A lone tryptophan, set in a loop, marks the binding site on the target, a DUF433 domain-containing protein from Planctomycetota. The site also includes a helix bearing aspartates and aromatic residues, and a long helix rich in leucine and arginine.

Target sequence: MTAAIIDRGRGPEIAGTRITVFDVLDYVQAGWDDKGIAVVLSLGTDQVRAAREYIENHPAEIQAGFQRIKERIGRGNPPEVQAKLAAARAKLRARLERARQNGGQGNGNAEHPG

The starting design is a 72-residue minibinder with four helices: MSEKQRLLAEAMREMVRIAYPDTPPKPVSFDEFLAALREVLGNDELYNELFPGNDLERHKLARKIYKAVIEQ

Co-folded model of the target and the binder:
Amino acid sequence: MTAAIIDRGRGPEIAGTRITVFDVLDYVQAGWDDKGIAVVLSLGTDQVRAAREYIENHPAEIQAGFQRIKERIGRGNPPEVQAKLAAARAKLRARLERARQNGGQGNGNAEHPG
Amino acid sequence: MSEKQRLLAEAMREMVRIAYPDTPPKPVSFDEFLAALREVLGNDELYNELFPGNDLERHKLARKIYKAVIEQ
């Protein structure tokens, strides 16, 4: 009864959450039932139903928004951006490898002073 | 959140800003986040290592990290 869809400048979202109708649409299109959607998004079933109703009642708006998301993903990145992404990826991989090694050994800071 | 999950969230926050700079004040979508996550991990082996469990647990973790990323 209390589920509403509002737009605070971030697109249509479930009131009281940061979950957009596009978040719900992803699982609807993947064939998930409402209980699974509610669990993964931490929603009530009334909130999932409200999002479904919004999607059904605003097909042109939802289609346009979904297409923009798909186009941004499919556009790819220019070489300058690709270089920055590659550097950030390498940094993450190095940090993950250190965390994995330190967690497995527990004593990686034994330096020899002399 | 574990140290690995926190490191991933920090990296994903940076990666999303690099890949999708034109989204303020609107946060990136989960689909855009997943596309960036796939690029940062590079293969399924690292993804499966960082996201253990069944499909529901994997999606719950991905949503948790995504939420941390879009909340800054």

All structures and outcomes here are computed, and none has been checked by experiment. Substitutions always refer to the binder.

The first variant, Ala11Asp, replaces a helix 1 alanine that rests against target Leu92. From what the model says, it likely diminishes binding. No reliable bound arrangement emerges, but a carboxylate is plausibly a poor neighbour for leucine.

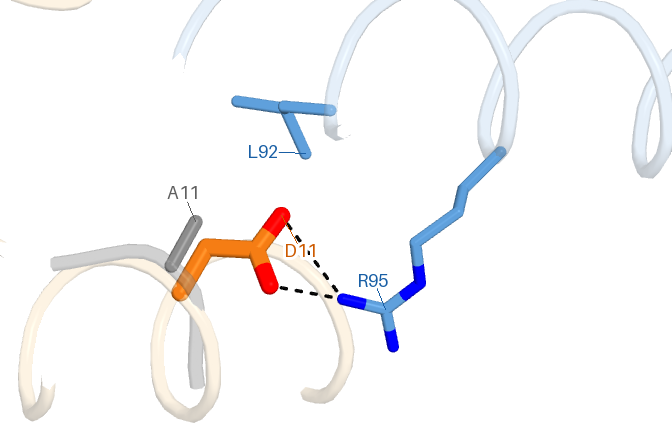
Ala11Asp is shown near target Leu92 and Arg95, with the old side chain gray, the new one orange and target residues blue. In every panel, a dashed line is a polar contact in that particular model; only those that persist from model to model count as bonds in the text.

Met12Leu/Arg63Thr changes a helix 1 methionine with no lasting target contact and a helix 4 arginine that salt-bridges to target Asp23, hydrogen-bonds to Tyr27 and touches Leu41. The pair is predicted to loosen the binder's grip. Its placement is uncertain, though threonine may be too short to fill the arginine's space.

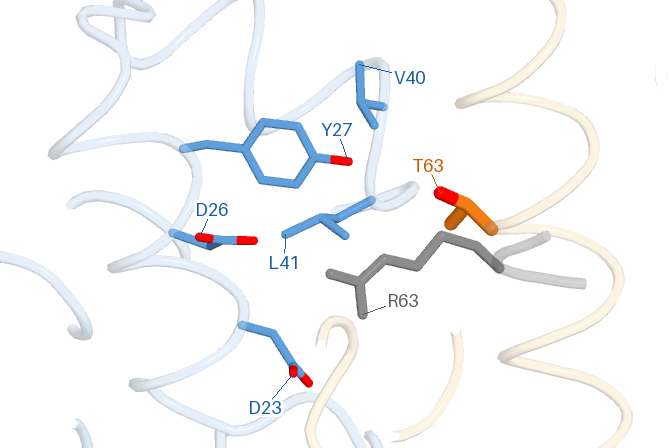
Arg63Thr is shown with target Asp23, Tyr27 and Leu41.

In Leu7His/Glu39His, the original leucine lies against target Arg95, and the glutamate has a backbone hydrogen bond with Arg89. The variant is a predicted loss for binding. His7 still meets target Arg95, while His39 touches Leu85 instead. The missing hydrogen bond may matter, but neither substitution is tested alone.

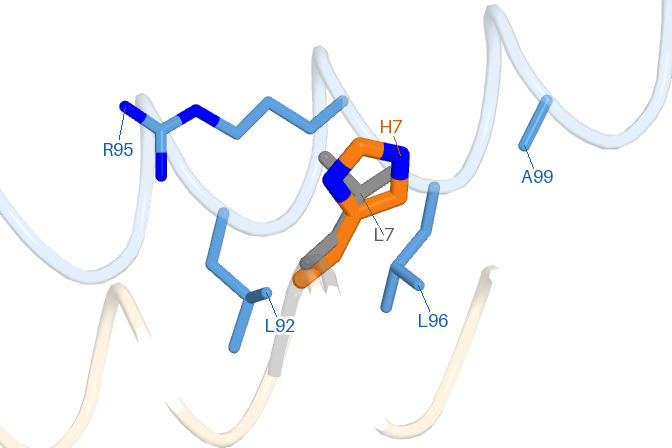
Leu7His is shown with target Arg95 and Leu96.

Phe30Asp/Arg63Tyr again replaces the arginine paired with target Asp23, along with a helix 2 phenylalanine that grazes Asp23, Asp26 and Tyr27. The model suggests greatly diminished binding and finds no dependable pose. An added negative charge beside the target's aspartates is one possible cause.

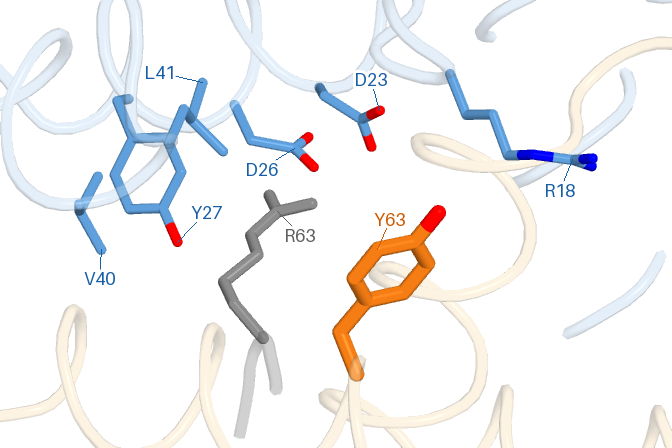
Arg63Tyr is laid onto the earlier design's pose, near target Asp23, Tyr27 and Leu41.

Ile18Lys/Asp31Glu alters a helix 1 isoleucine nestled against target Lys84 and Leu85, and a helix 2 aspartate close to target Asp26. The predicted grip is far looser, and the complex cannot be modelled with confidence. Repulsion could act at both positions, lysine against lysine and acid against acid.

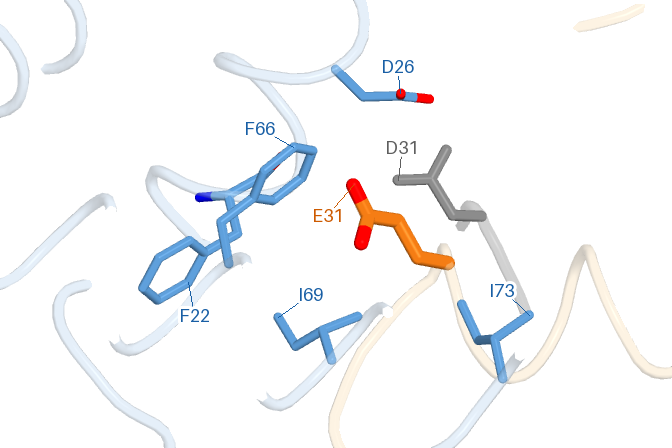
Asp31Glu is shown with target Phe22, Asp26 and Phe66.

Asp31His/Asn43Tyr removes the acid near target Asp26 and a loop asparagine that brushes Arg93. The computed result is a loss for binding. His31 hydrogen-bonds to target Asp26 and touches Phe22, Phe66 and Ile69, while Tyr43 finds no steady partner. Binder Ser29 loses target Ile69 and binder Arg63 loses Tyr27, which may outweigh the new contacts.

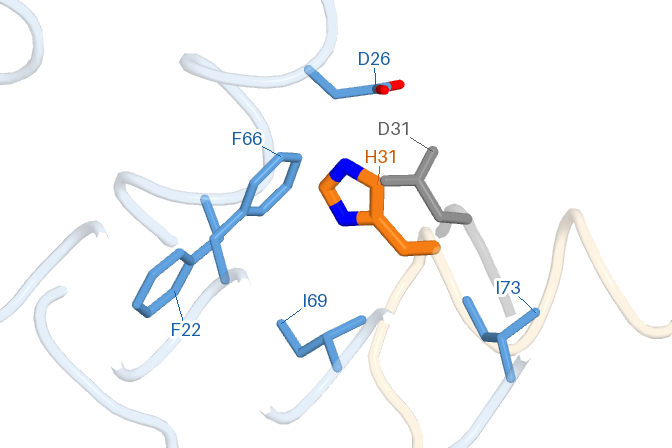
Asp31His is shown with target Phe22, Asp26, Phe66 and Ile69.

Leu46Asp/Glu49Gln lies in helix 3, where the leucine just reaches target Arg93 and the glutamate pairs with Arg100. According to the model, it likely has little effect on binding. Asp46 gains a salt bridge to target Arg93, perhaps offsetting the loss of the Arg100 bridge and of binder Leu50's contact with target Leu96. The starting design remains the best so far.

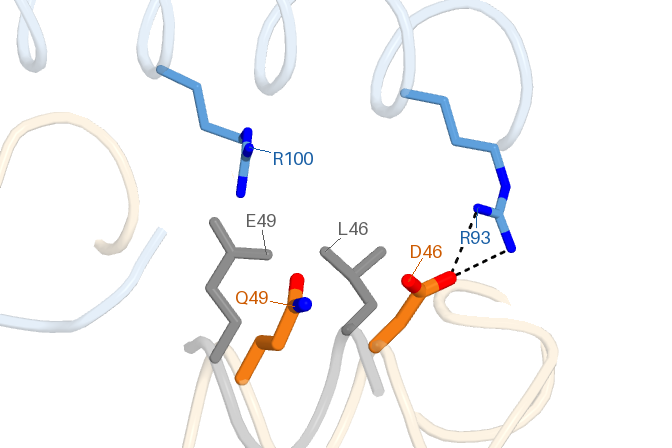
Leu46Asp/Glu49Gln is shown with target Arg93 and Arg100.

Asp31Ile changes only the aspartate facing target Asp26. It greatly improves the predicted grip, giving a new best design so far. Ile31 settles among target Phe22, Asp23, Asp26, Phe66 and Ile69. Backbone hydrogen bonds now link binder residues 30 and 31 to target Asp23, and binder residues 27 and 28 to target Arg10, although binder Arg63 no longer lies against Asp23.

The likely explanation is that isoleucine both removes a repulsion and covers a largely nonpolar patch. Glutamate keeps the charge, and the more polar histidine may suit the patch less well, though each came with a second substitution.

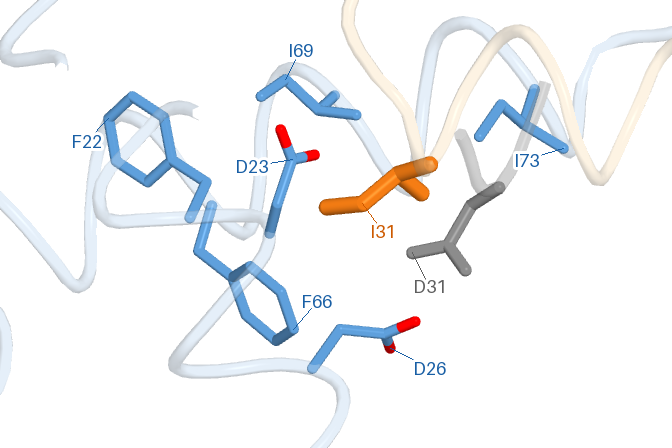
Asp31Ile is shown with target Phe22, Asp23, Asp26, Phe66 and Ile69.

On this background, Leu41Phe/Arg63Phe replaces a helix 2 leucine that skims target Arg89 and Leu92, and the arginine, which now touches target Ile19, Val40 and Leu41 and hydrogen-bonds to that leucine's backbone. The pair is a predicted gain for binding and is carried forward. Phe41 rests on target Leu92, and Phe63 keeps the arginine's nonpolar neighbours. Both rings probably suit these hydrophobic surfaces, but their contributions cannot be separated.

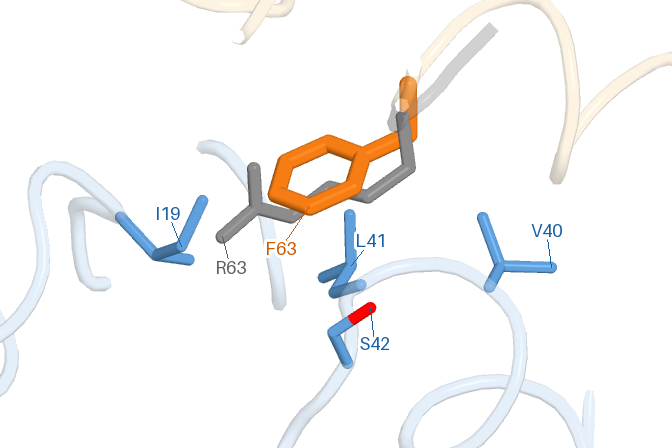
Arg63Phe is shown with target Ile19, Val40 and Leu41.

Ala11Tyr/Leu46Met changes residues that touch target Leu92 and Arg89, respectively. The model indicates that binding likely weakens. Tyr11 reaches target Lys91, Leu92 and Arg95, hydrogen-bonding to the last, and Met46 spans Arg89, Arg93 and Leu96. Yet binder Glu14 loses its salt bridge to target Lys91, so the bulky ring may be disturbing its neighbours.

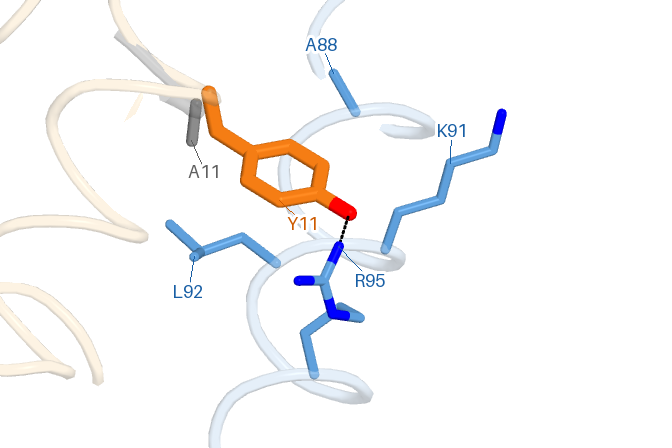
Ala11Tyr is shown with target Lys91, Leu92 and Arg95.

Ala11Leu/Val28Asp enlarges the same alanine beside target Leu92 and replaces a loop valine in faint contact with Arg10. The modelled grip loosens sharply. Leu11 still meets target Leu92, and Asp28 only grazes Arg10 and Arg72. Binder Lys4, Lys26 and Val40 lose their packing against target Leu96, Arg10 and Arg89, respectively, suggesting a wider shift in fit.

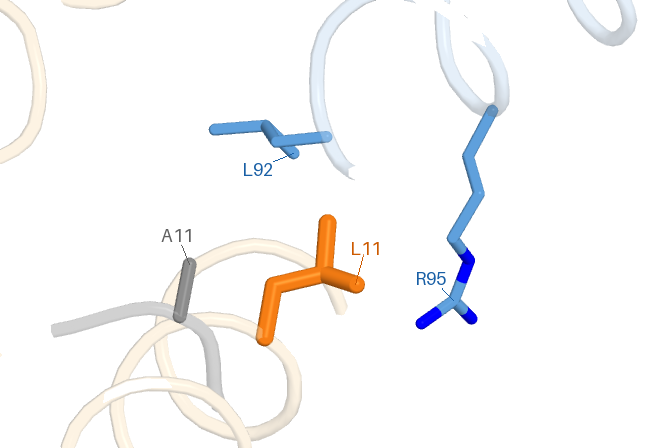
Ala11Leu is shown with target Leu92 and Arg95.

Lys60Val shortens a helix 4 side chain lying across target Val39 and Val40. It is predicted to be roughly binding-neutral and is not kept. Val60 touches only target Val40, so neither the lysine's reach nor its charge seems essential.

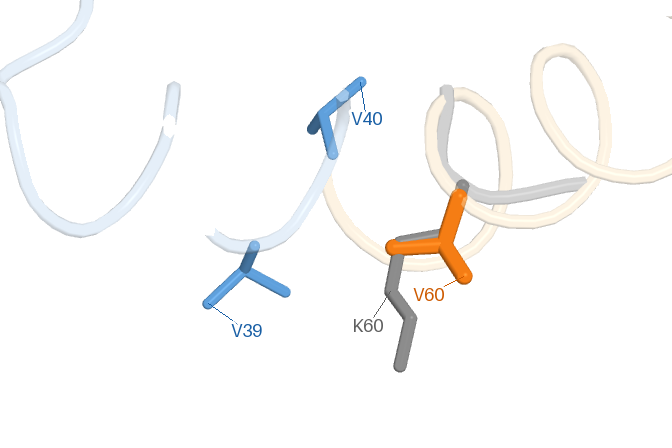
Lys60Val is shown with target Val39 and Val40.

In Pro27Asp/Asp55Glu, the loop proline touches target Arg18 and has a backbone hydrogen bond with Arg10, while the helix 4 aspartate scarcely reaches Trp32. By the model's account, the pair likely enhances binding, and it becomes the best design so far. Glu55 lies against target Trp32, and binder Lys26 trades its Arg10 contact for a backbone hydrogen bond with target Arg18. Asp27 only brushes those arginines. Its opposite charge, the longer reach of Glu55, or both may help.

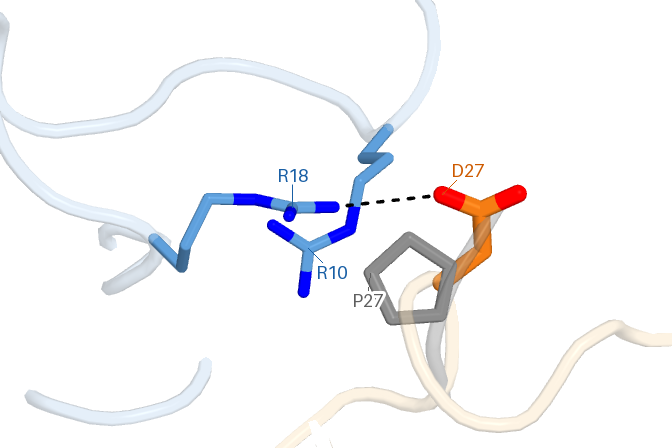
Pro27Asp is shown with target Arg10 and Arg18.

Leu46Val trims the helix 3 leucine resting on target Arg89. Grafting it onto the best design so far loosens the predicted grip. Val46 touches target Arg93 instead, while binder Phe41 picks up Arg89. These contacts do not clearly explain the loss, since a short aspartate was tolerated here in an earlier pair.

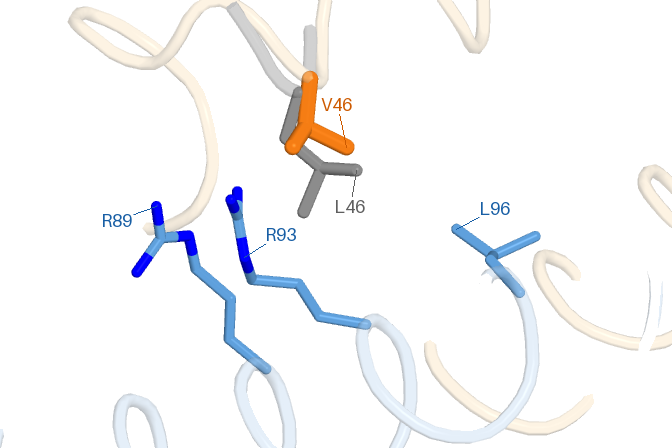
Leu46Val is shown with target Arg89, Arg93 and Leu96.

Leu7Glu/Glu49Leu replaces a leucine touching target Arg95 and Leu96, and the glutamate paired with Arg100. It is an expected loss for binding. Glu7 forms a salt bridge to target Arg95, but binder Glu10 loses its own, and the contacts of position 7 with Leu96 and position 49 with Arg100 vanish. The new bridge seems merely to replace an existing one.

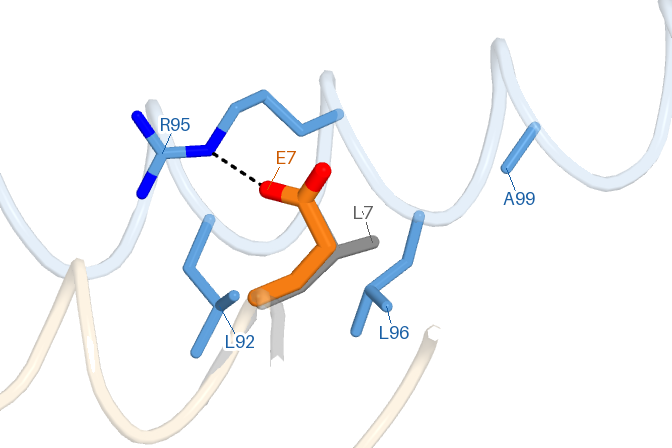
Leu7Glu is shown with target Arg95 and Leu96.

Glu14Val/Ile18Tyr changes the helix 1 glutamate bridging to target Lys91 and the isoleucine against Lys84 and Leu85. The model suggests essentially unaltered binding, and the pair is not kept. Tyr18 retains the isoleucine's partners, while Val14 hardly reaches target Ala88. The bridge may be dispensable, or the tyrosine may compensate.

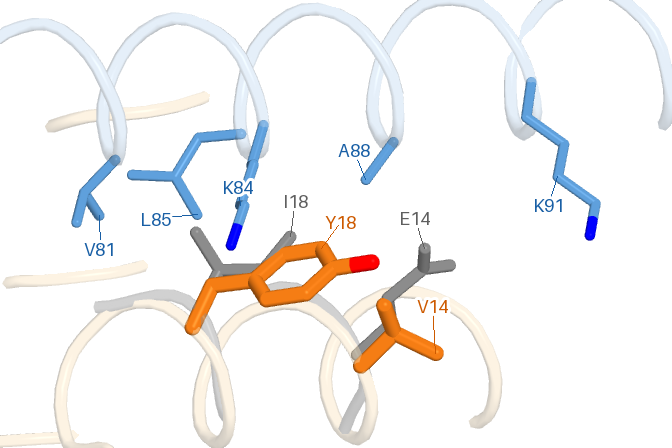
Glu14Val/Ile18Tyr is shown with target Lys84, Leu85, Ala88 and Lys91.

Tyr20Phe/Glu32Val alters a loop tyrosine that skims target Ile73 and a helix 2 glutamate paired with Arg72. It leaves the computed grip about the same and is set aside. Val32 has no steady partner, but Phe20 leans on target Arg72 and binder Ala19 meets target Leu85, possibly balancing the lost salt bridge.

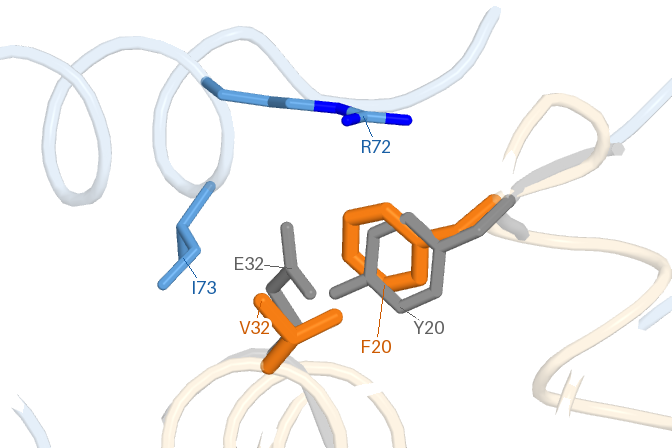
Tyr20Phe/Glu32Val is shown with target Arg72 and Ile73.

Phe41Trp enlarges the ring on target Leu92. It is predicted to be about binding-neutral and is not adopted. Trp41 makes no lasting contact, and binder Val40 leaves target Leu85 and Arg89. In possible compensation, binder Glu39 pairs with target Arg89 and binder Leu46 reaches Leu92.

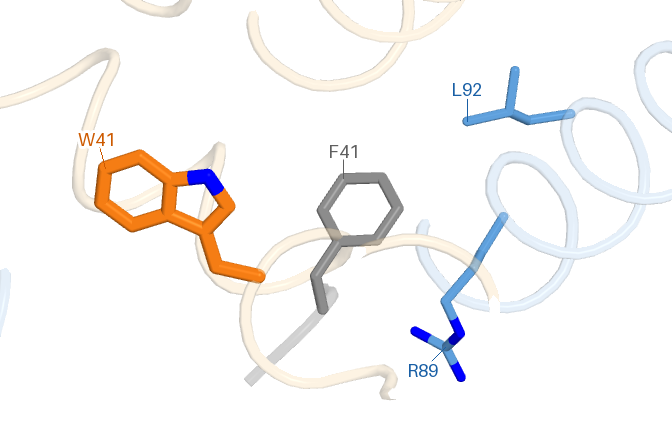
Phe41Trp is shown with target Arg89 and Leu92.

The best design overall carries Pro27Asp/Asp31Ile/Leu41Phe/Asp55Glu/Arg63Phe and is predicted to bind far better than the start, with a confidently modelled interface.

Final sequence: MSEKQRLLAEAMREMVRIAYPDTPPKDVSFIEFLAALREVFGNDELYNELFPGNELERHKLAFKIYKAVIEQ

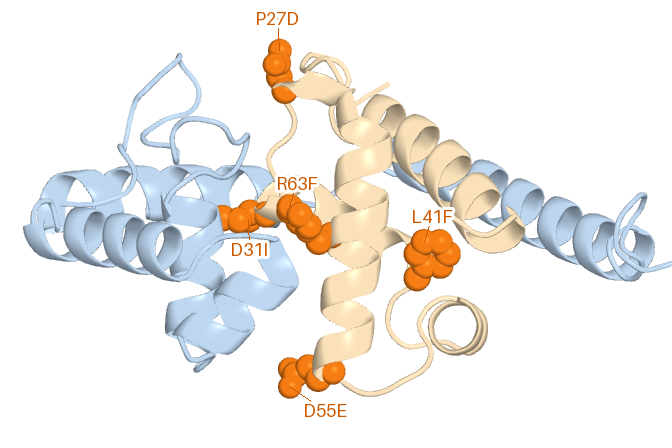
The whole final complex is shown with the target pale blue, the binder pale orange and side chains that differ from the start as orange spheres.

The predictions most clearly favor a nonpolar side chain such as isoleucine at binder position 31, against target Phe66 and Ile69, with backbone hydrogen bonds from positions 30 and 31 to target Asp23. They also favor two pairs whose members remain unseparated: phenylalanines at 41 and 63, covering target Leu92 and the Ile19, Val40 and Leu41 patch, and Asp27 with Glu55, near target Arg18 and Trp32. Along the target's long helix, they support keeping a small alanine at binder position 11 and leucines at 7 and 46.

Binder positions 14, 20, 32 and 60 appear more tolerant, and a new salt bridge does not by itself assure a predicted gain. The modelled outcomes argue against acids facing target Asp23 and Asp26, charge or bulk at position 11, valine at 46 and, less certainly, a positive charge beside target Lys84.